Side-chain preferences in a minibinder against a halobacterial protein

The target is the Halobacterial output domain-containing protein from Halobacteriales.

Target sequence: MIDGDETRNDAVDRGSETHQITYDPASSAPPSHVLVVGVADVAQVDPLELEPLHDAVDPATIDEFVGEGGLPDVDGRISFAFAGYDVHVHPCGLFEVTPAD

Starting binder sequence: SPRMRRRFRRISRMLKRAIKLLEKAGTPEALEYAEKLRAIILDLQSRSLSKIEPAMDGFLEEADIFEDAAPKGDIPAIEAIAERVEAIYNKYLN

Here is the predicted structure of the unmutated complex.
């Protein structure tokens, strides 16, 4: 839980909100694909304008982590920078996306 | 692997350029191929390079053909490239 109060100058601190993307286990697309599309939507750009996910993180790691997220002893999260965002992936399929600035 | 990243970048550049040329042509057929290529490159950008590797030689052969067709504005050739790219994708990745 991030419980910070951001009392900085608003003219300098635009676009600092955390966005949430939820992976649906019934999806025909893997979690890594949903993540890329979701980040592009947050960024309001064509997904093809983003760097490839494999430049930032191994997509198989994301897919296995979320695909195995129902296991009794899996917890924690995966965190990495991608496309100008700090991305946090939870095993339940929640992706938190915050501008990296 | 830096070599694999360089090969992917060449494939990605070809696909993105092909999409732009097909969209500029604007015929129903060209737009349909552009949409298929968009779905393919989006999927490829979301996958580990090791998963893409079996298809890379085929994609690079199409990139070579594209280098000849693109300066000529040869839309039928670019549509044929898109069709073969889809076939390669389906064979190895789908």
């Amino acid at each position: 839980m991030i419980d910070g109060d951001e009392t900085r100058n608003d003219a300098v601190d635009r676009g600092s909100e955390t966005h949430q993307i939820t992976y649906d286990p019934a999806s025909s697309a893997p979690p890594s694909h949903v993540l890329v599309v979701g980040v592009a939507d947050v960024a309001q750009v064509d997904p093809l304008e983003l760097e490839p996910l494999h430049d930032a993180v191994d997509p198989a790691t994301i897919d296995e982590f979320v695909g195995e997220g129902g296991l009794p002893d899996v917890d924690g999260r995966i965190s990495f920078a991608f496309a100008g965002y700090d991305v946090h992936v939870h095993p339940c399929g929640l992706f938190e996306v915050t501008p990296a600035d | 692997s830096p070599r694999m990243r360089r090969r992917f970048r060449r494939i990605s550049r070809m696909l993105k350029r092909a999409i732009k040329l097909l969209e500029k042509a604007g015929t129903p057929e060209a737009l349909e191929y552009a949409e298929k290529l968009r779905a393919i490159i989006l999927d490829l950008q979301s996958r580990s390079l090791s998963k893409i590797e079996p298809a890379m030689d085929g994609f690079l052969e199409e990139a070579d053909i594209f280098e000849d067709a693109a300066p000529k504005g040869d839309i039928p050739a670019i549509e044929a490239i898109a069709e073969r790219v889809e076939a390669i994708y389906n064979k190895y990745l789908n």

All structures and binding outcomes described here come from prediction rather than measurement.

The first round mutates Arg47 to Tyr in the loop between the binder's second and third helices, where the arginine's backbone hydrogen-bonds to target His54. This mutation would probably improve binding, and it enters the baseline, the best design so far. The tyrosine only grazes target His54 and Pro59. Binder Asp43 gains a hydrogen bond to target His33, while binder Ser48 loses its bonds to target Asp58 and Ala60. This exchange does not clearly explain the gain.

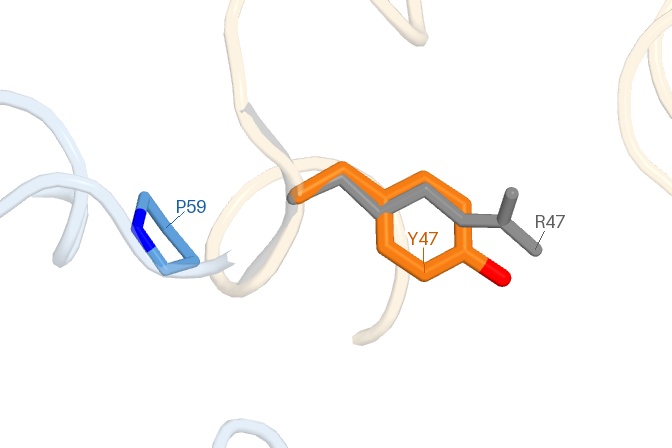
Binder Arg47 to Tyr near target Pro59, with the old side chain in gray, the new one in orange and the target residue in blue. The close-ups each come from a single predicted structure, whose polar contacts are dashed; the description keeps to bonds found in a majority of the models.

Round two changes Lys16 to Leu in the binder's first helix, where the lysine hydrogen-bonds to the backbone of target Leu48. With leucine installed, the design is predicted to be far inferior to the baseline. Leu16 rests against target Leu48, binder Gln45 gains a bond to the backbone of target Leu50, and binder Asp43 loses its bond. A flexible, positively charged side chain may suit this acidic target better than a hydrophobic one here.

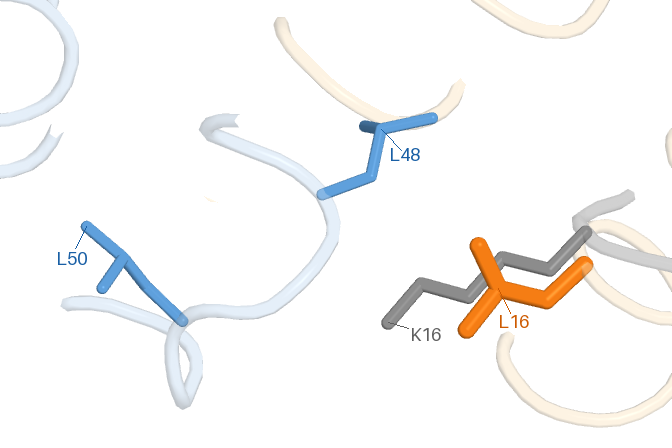
Binder Lys16 to Leu, with target Leu48 and Leu50.

Leu42, in the binder's second helix, lightly contacts target His33, Pro47 and Leu48, and round three changes it to Asn. The mutation sharply lowers predicted affinity and is set aside. The asparagine cannot be placed reliably, but a polar amide plausibly suits these largely nonpolar neighbours poorly.

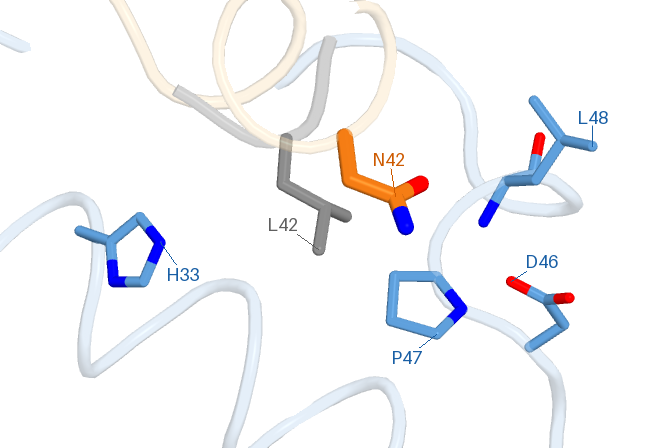
Binder Leu42 to Asn, with target His33, Asp46, Pro47 and Leu48.

Round four combines Ile41 to Leu in the binder's second helix with Leu49 to Asn in its third. The original residues pack against target Leu48 and His54, respectively. If both changes were made, binding would probably be severely compromised, so neither is kept. Both new residues retain those partners, Asn49 adds a hydrogen bond to target His54, and binder Leu42 and Gln45 gain packing against target Val37 and Leu48. The added contacts do not explain the loss, and the two mutations' effects cannot be separated.

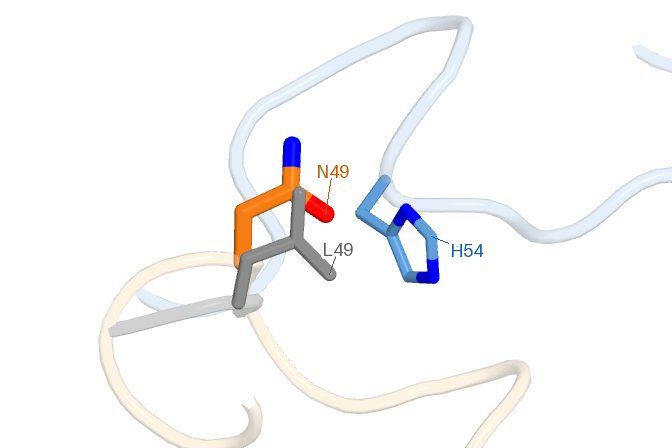
Binder Leu49 to Asn, with target His54.

Round five mutates Ser48 to Arg in the binder's loop, where the serine brushes target His54, Asp58 and Pro59. The result is expected to be a much poorer binder than the baseline. No dependable pose emerges, though the long arginine may simply lack room so close to the target.

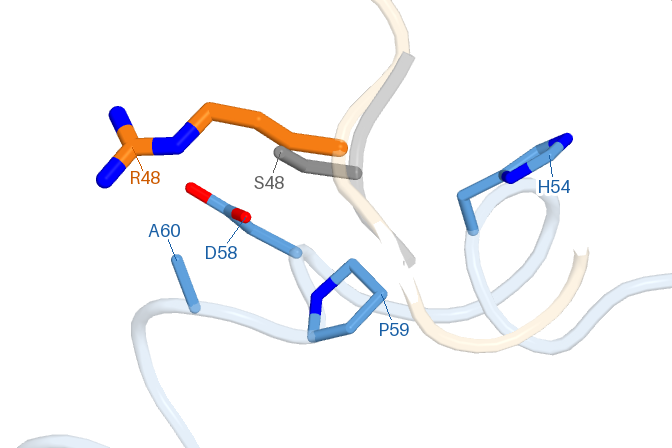
Binder Ser48 to Arg, with target His54, Asp58, Pro59 and Ala60.

Asp68, in the binder's third helix, has no lasting contact with the target and becomes Val in round six. Computed affinity stays about the same, and the baseline stands. Although binder Leu42 gains contact with target Val37, the new valine itself does not engage the target, which probably explains the tolerance.

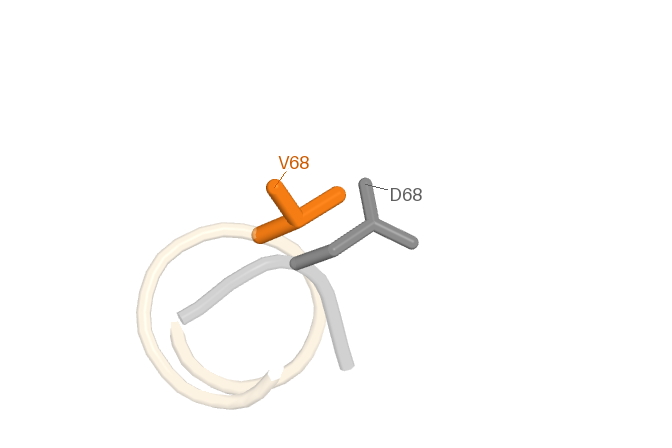
Binder Asp68 to Val, with no target residue near enough to draw.

Round seven changes binder Leu49, which lies against target His54, to Tyr. Binding would probably suffer greatly, and leucine is retained. The tyrosine has no reliable modelled position; its ring may be too large for the space leucine occupies.

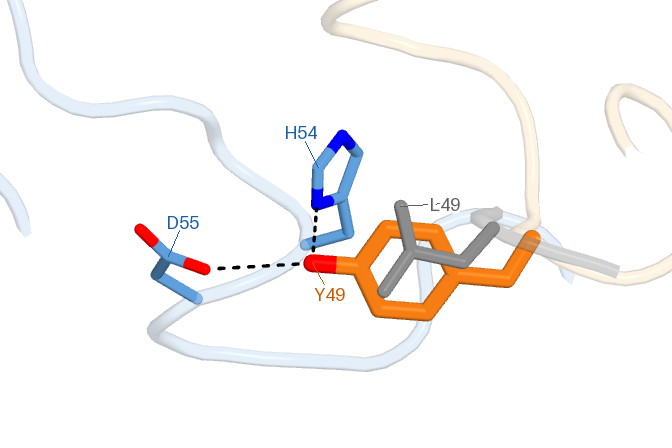
Binder Leu49 to Tyr, with target His54 and Asp55.

Round eight mutates Leu44 to Ile in the binder's second helix, at a position that only skims target His54. With isoleucine in place, the binder is predicted to be inferior to the baseline. The marginal contact persists and binder Leu42 gains packing against target Val37, so the contacts offer no explanation. Isoleucine branches close to the backbone, which may suit the helix less well.

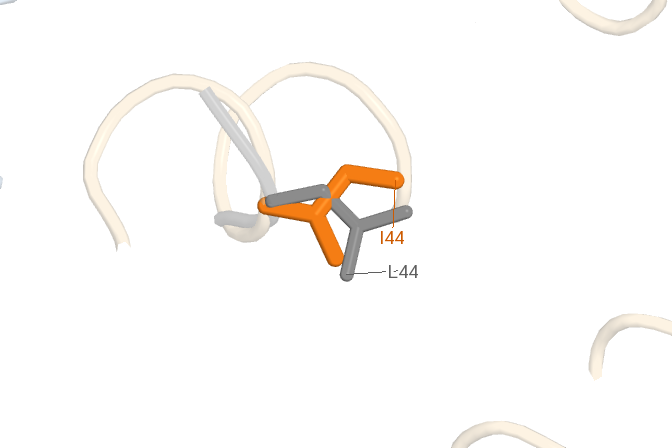
Binder Leu44 to Ile, with no target residue near enough to draw.

Round nine returns to binder Lys16, hydrogen-bonded to the backbone of target Leu48, and changes it to Tyr. This greatly reduces predicted affinity, so lysine stays. The new pose is uncertain, but tyrosine, like leucine, removes a positive charge and a flexible reach that may matter here.

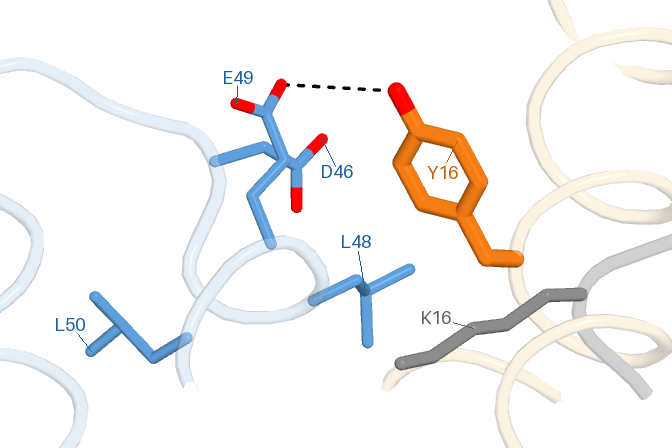
Binder Lys16 to Tyr, with target Asp46, Leu48, Glu49 and Leu50.

In round ten, binder Leu49, packed against target His54, becomes Thr. Binding would probably be far weaker than in the baseline. Threonine still meets target His54, and binder Leu42 gains contact with target Val37. Taken with the tyrosine result, this suggests that leucine's particular size and nonpolar shape matter more than merely reaching the histidine.

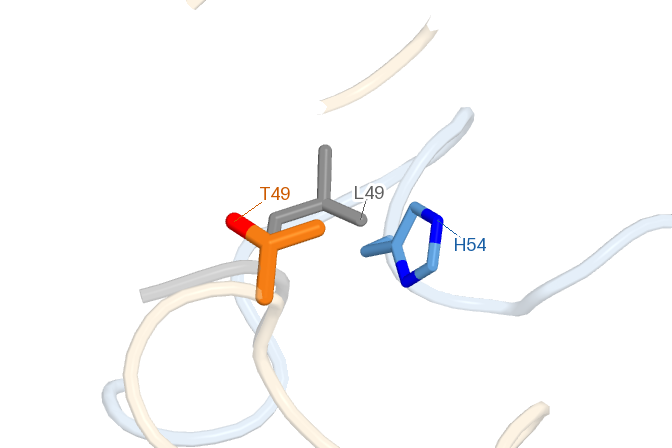
Binder Leu49 to Thr, with target His54.

Round eleven mutates Arg38 to Ser in the binder's second helix. The arginine forms a salt bridge with target Asp46 and lies against target Leu48. The serine variant is expected to be a poorer binder and is not kept. Ser38 scarcely reaches target Leu48 and makes no salt bridge, so lost charge pairing and packing are the likely causes.

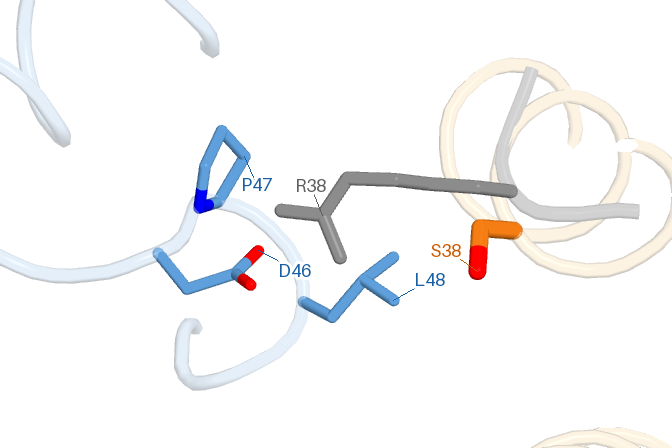
Binder Arg38 to Ser, with target Asp46, Pro47 and Leu48.

Round twelve pairs Gln45 to Tyr, in the binder's second helix, with Tyr47 to Ser in its loop. Gln45 packs against target Pro52 and shares a backbone-to-backbone hydrogen bond with target Leu53, while Tyr47 grazes target His54 and Pro59. Together the mutations raise predicted affinity, and both enter the baseline. Tyr45 keeps the backbone bond and spreads across target Leu48, Glu51 and Pro52, and Ser47 restores the backbone bond to target His54. Elsewhere in the binder, Ser46 packs against target Ser32, Ser48 regains its bonds to target Asp58 and Ala60, and Asp43 loses its bond to target His33. Broader packing or a better seated loop could be responsible, and neither mutation can be credited alone.

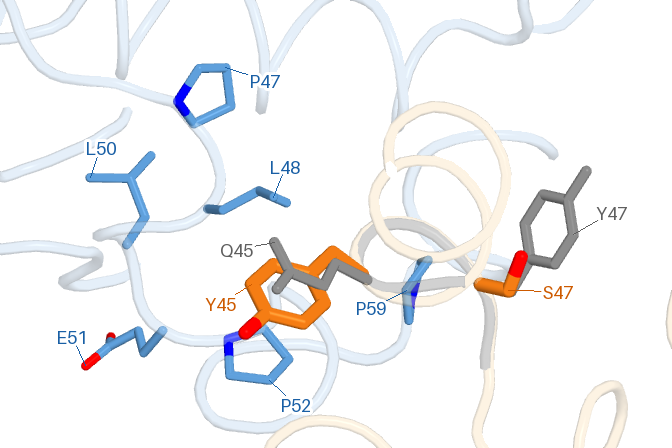
Binder Gln45 to Tyr and Tyr47 to Ser, with target Pro47, Leu48, Leu50, Glu51, Pro52 and Pro59.

Round thirteen changes binder Tyr45, now covering target Leu48, Glu51 and Pro52, to Leu. This would probably improve binding, and the variant becomes the baseline. Leu45 keeps the packing against target Leu48 and Pro52 and the backbone bond to target Leu53. Binder Ser46 shifts its packing from target Ser32 to Val36, and binder Ser48 again loses its hydrogen bonds. A compact aliphatic side chain seems to fit this leucine and proline surface better than an aromatic ring.

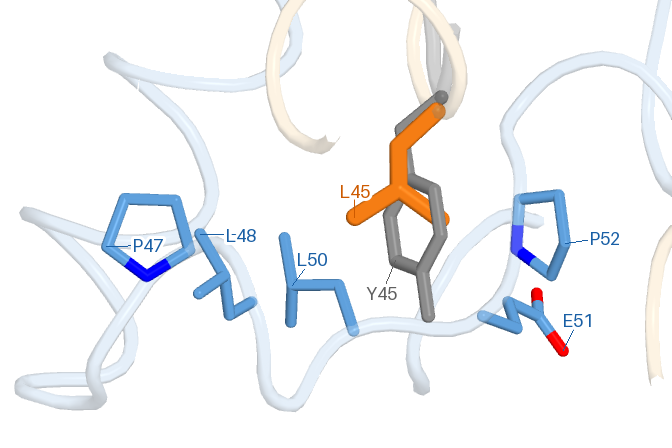
Binder Tyr45 to Leu, with target Pro47, Leu48, Leu50, Glu51 and Pro52.

Round fourteen mutates Ser46 to His at the end of the binder's second helix. The serine makes a backbone hydrogen bond to target Ser32 and sits against target His33 and Val36. With histidine installed, the binder is predicted to be inferior, so serine stays. His46 keeps these contacts, adds packing against target Ser32 and bonds to target His33. Binder Ser48 recovers its bonds, but binder Arg5 loses its bond to the backbone of target His54. The larger ring may shift how the binder sits, at a cost that outweighs the new contacts.

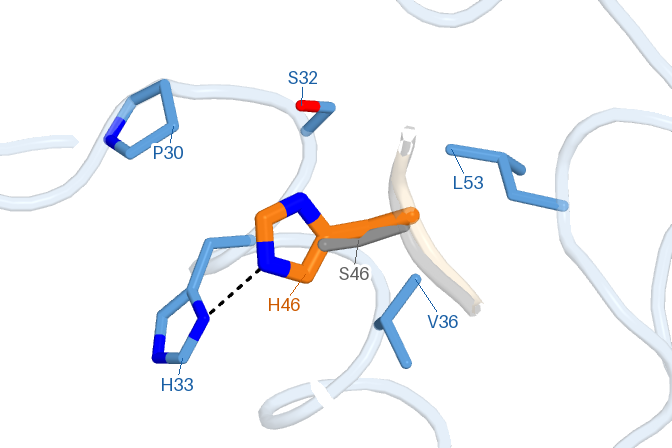
Binder Ser46 to His, with target Pro30, Ser32, His33, Val36 and Leu53.

Arg5, in the binder's first helix, bonds to the backbone of target His54 and forms a salt bridge with target Asp55. Round fifteen changes it to Gln. Predicted affinity is essentially unchanged, and the baseline keeps arginine. Gln5 hydrogen-bonds to target Asp55, which may compensate for the lost interactions.

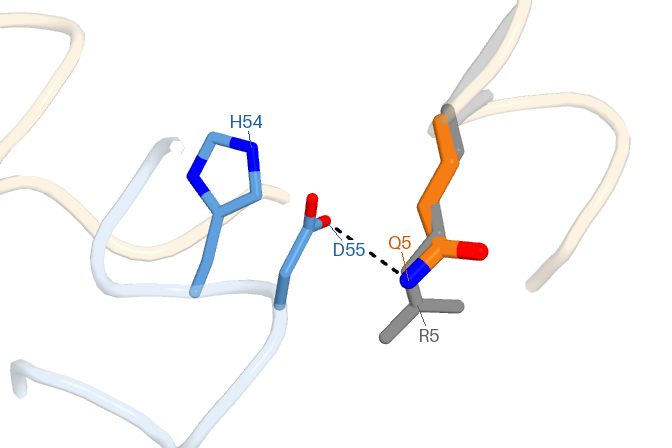
Binder Arg5 to Gln, with target His54 and Asp55.

Round sixteen mutates Lys36 to Ile, at a position in the binder's second helix with no persistent target contact. Binding would probably be about the same, and the mutation is not carried forward. Isoleucine finds no steady partner either, consistent with a position outside the interface.

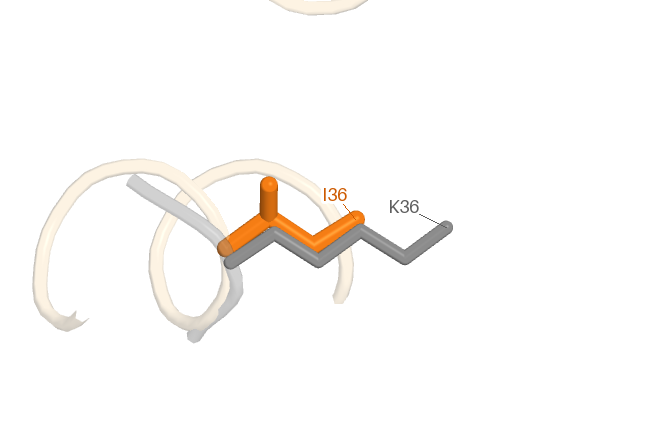
Binder Lys36 to Ile, with no target residue near enough to draw.

Round seventeen changes binder Leu42, which now packs against target His33 and Val37, to Gln. The variant is expected to be a weaker binder than the baseline. Glutamine leaves those partners for target Leu48, while binder Ser48 gains a bond to target Asp58. As with asparagine, a polar amide appears to be a poor substitute for nonpolar packing.

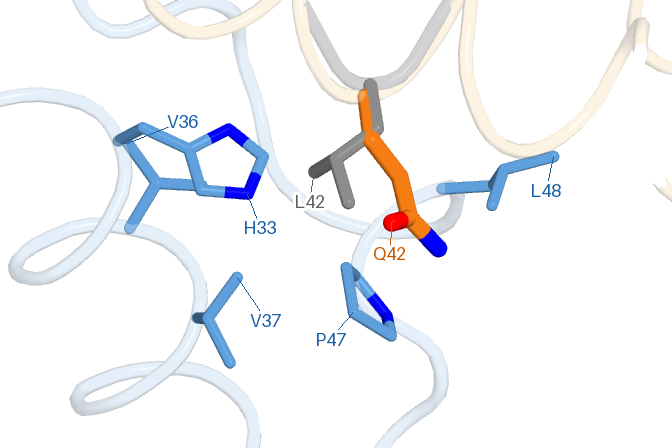
Binder Leu42 to Gln, with target His33, Val36, Val37, Pro47 and Leu48.

In round eighteen, binder Ile41, which rests against target Leu48, becomes Gln. This leaves computed affinity about level, and isoleucine is retained. Glutamine also packs against target Leu48, which may be all this position requires. Binder Lys16 loses both its hydrogen bond and its packing with that residue, so these contacts alone probably do not explain the earlier sensitivity of the lysine.

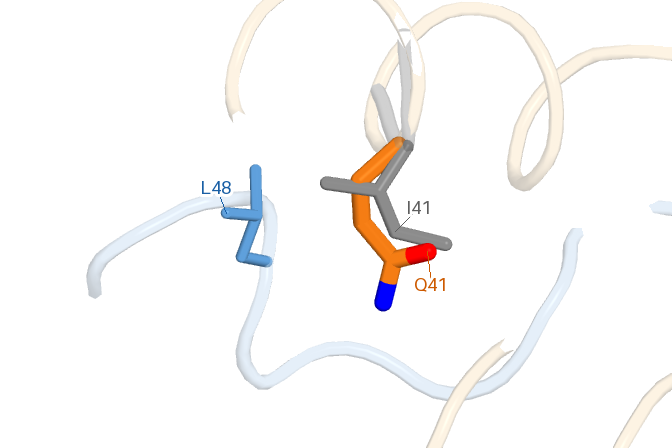
Binder Ile41 to Gln, with target Leu48.

Round nineteen mutates Ser47 to His in the binder's loop, where the serine's backbone bonds to target His54. If this change were made, binding would probably be compromised, so serine stays. Histidine preserves the bond, leaving the decline unexplained by contacts. Size alone is a doubtful cause, since tyrosine outperforms arginine here.

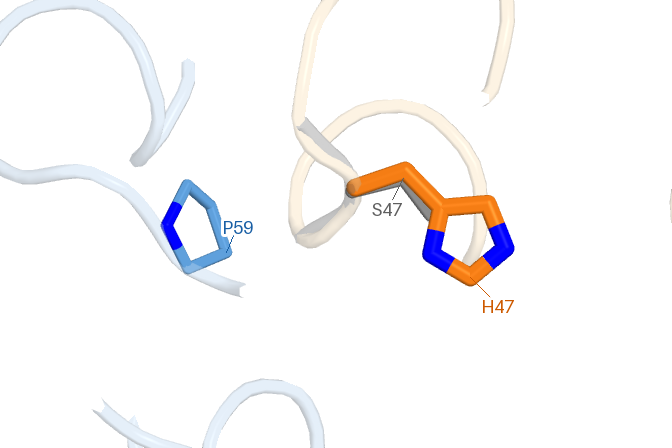
Binder Ser47 to His, with target Pro59.

The best design overall is the baseline from round thirteen. It differs from the start by Gln45 to Leu and Arg47 to Ser, and is predicted to bind far better, with a confidently modelled interface.

Final binder sequence: SPRMRRRFRRISRMLKRAIKLLEKAGTPEALEYAEKLRAIILDLLSSSLSKIEPAMDGFLEEADIFEDAAPKGDIPAIEAIAERVEAIYNKYLN

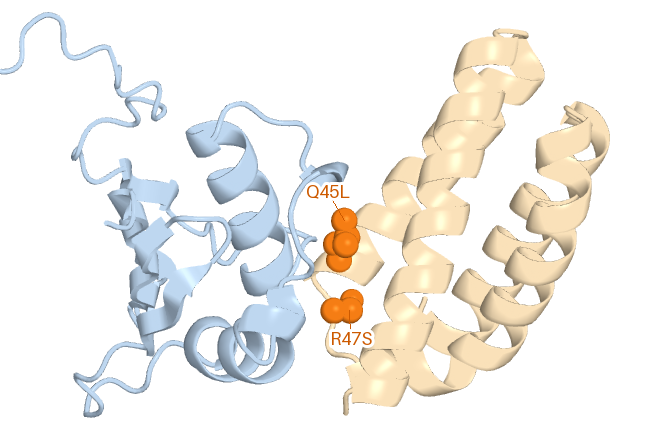
The whole final complex, with the target in pale blue, the binder in pale orange and the side chains that differ from the start as orange spheres.

Against this target, the predictions favor an interface built on binder leucines: Leu42 against target His33 and Val37, Leu45 against target Leu48 and Pro52, and Leu49 against target His54. Beside them, they favor long, positively charged side chains, with binder Lys16 near target Leu48 and binder Arg38 paired with target Asp46. The backbone of binder residues 45 to 47 hydrogen-bonds to target Leu53, Ser32 and His54, and serine is preferred over histidine at binder positions 46 and 47 and over arginine at 48. Binder Phe8 packs against target Pro52 and His54, but its importance is untested. Binder positions 5 and 41 accept glutamine, and the mutations at 36 and 68 make little difference.

The predictions disfavor polar amides at binder position 42, tyrosine or threonine at 49, isoleucine at 44, and the uncharged replacements tried at 16 and 38. They give no consistent reward for extra hydrogen bonds, which appear in both better and worse variants, and seem instead to favor side chains whose size and polarity match the surface they meet.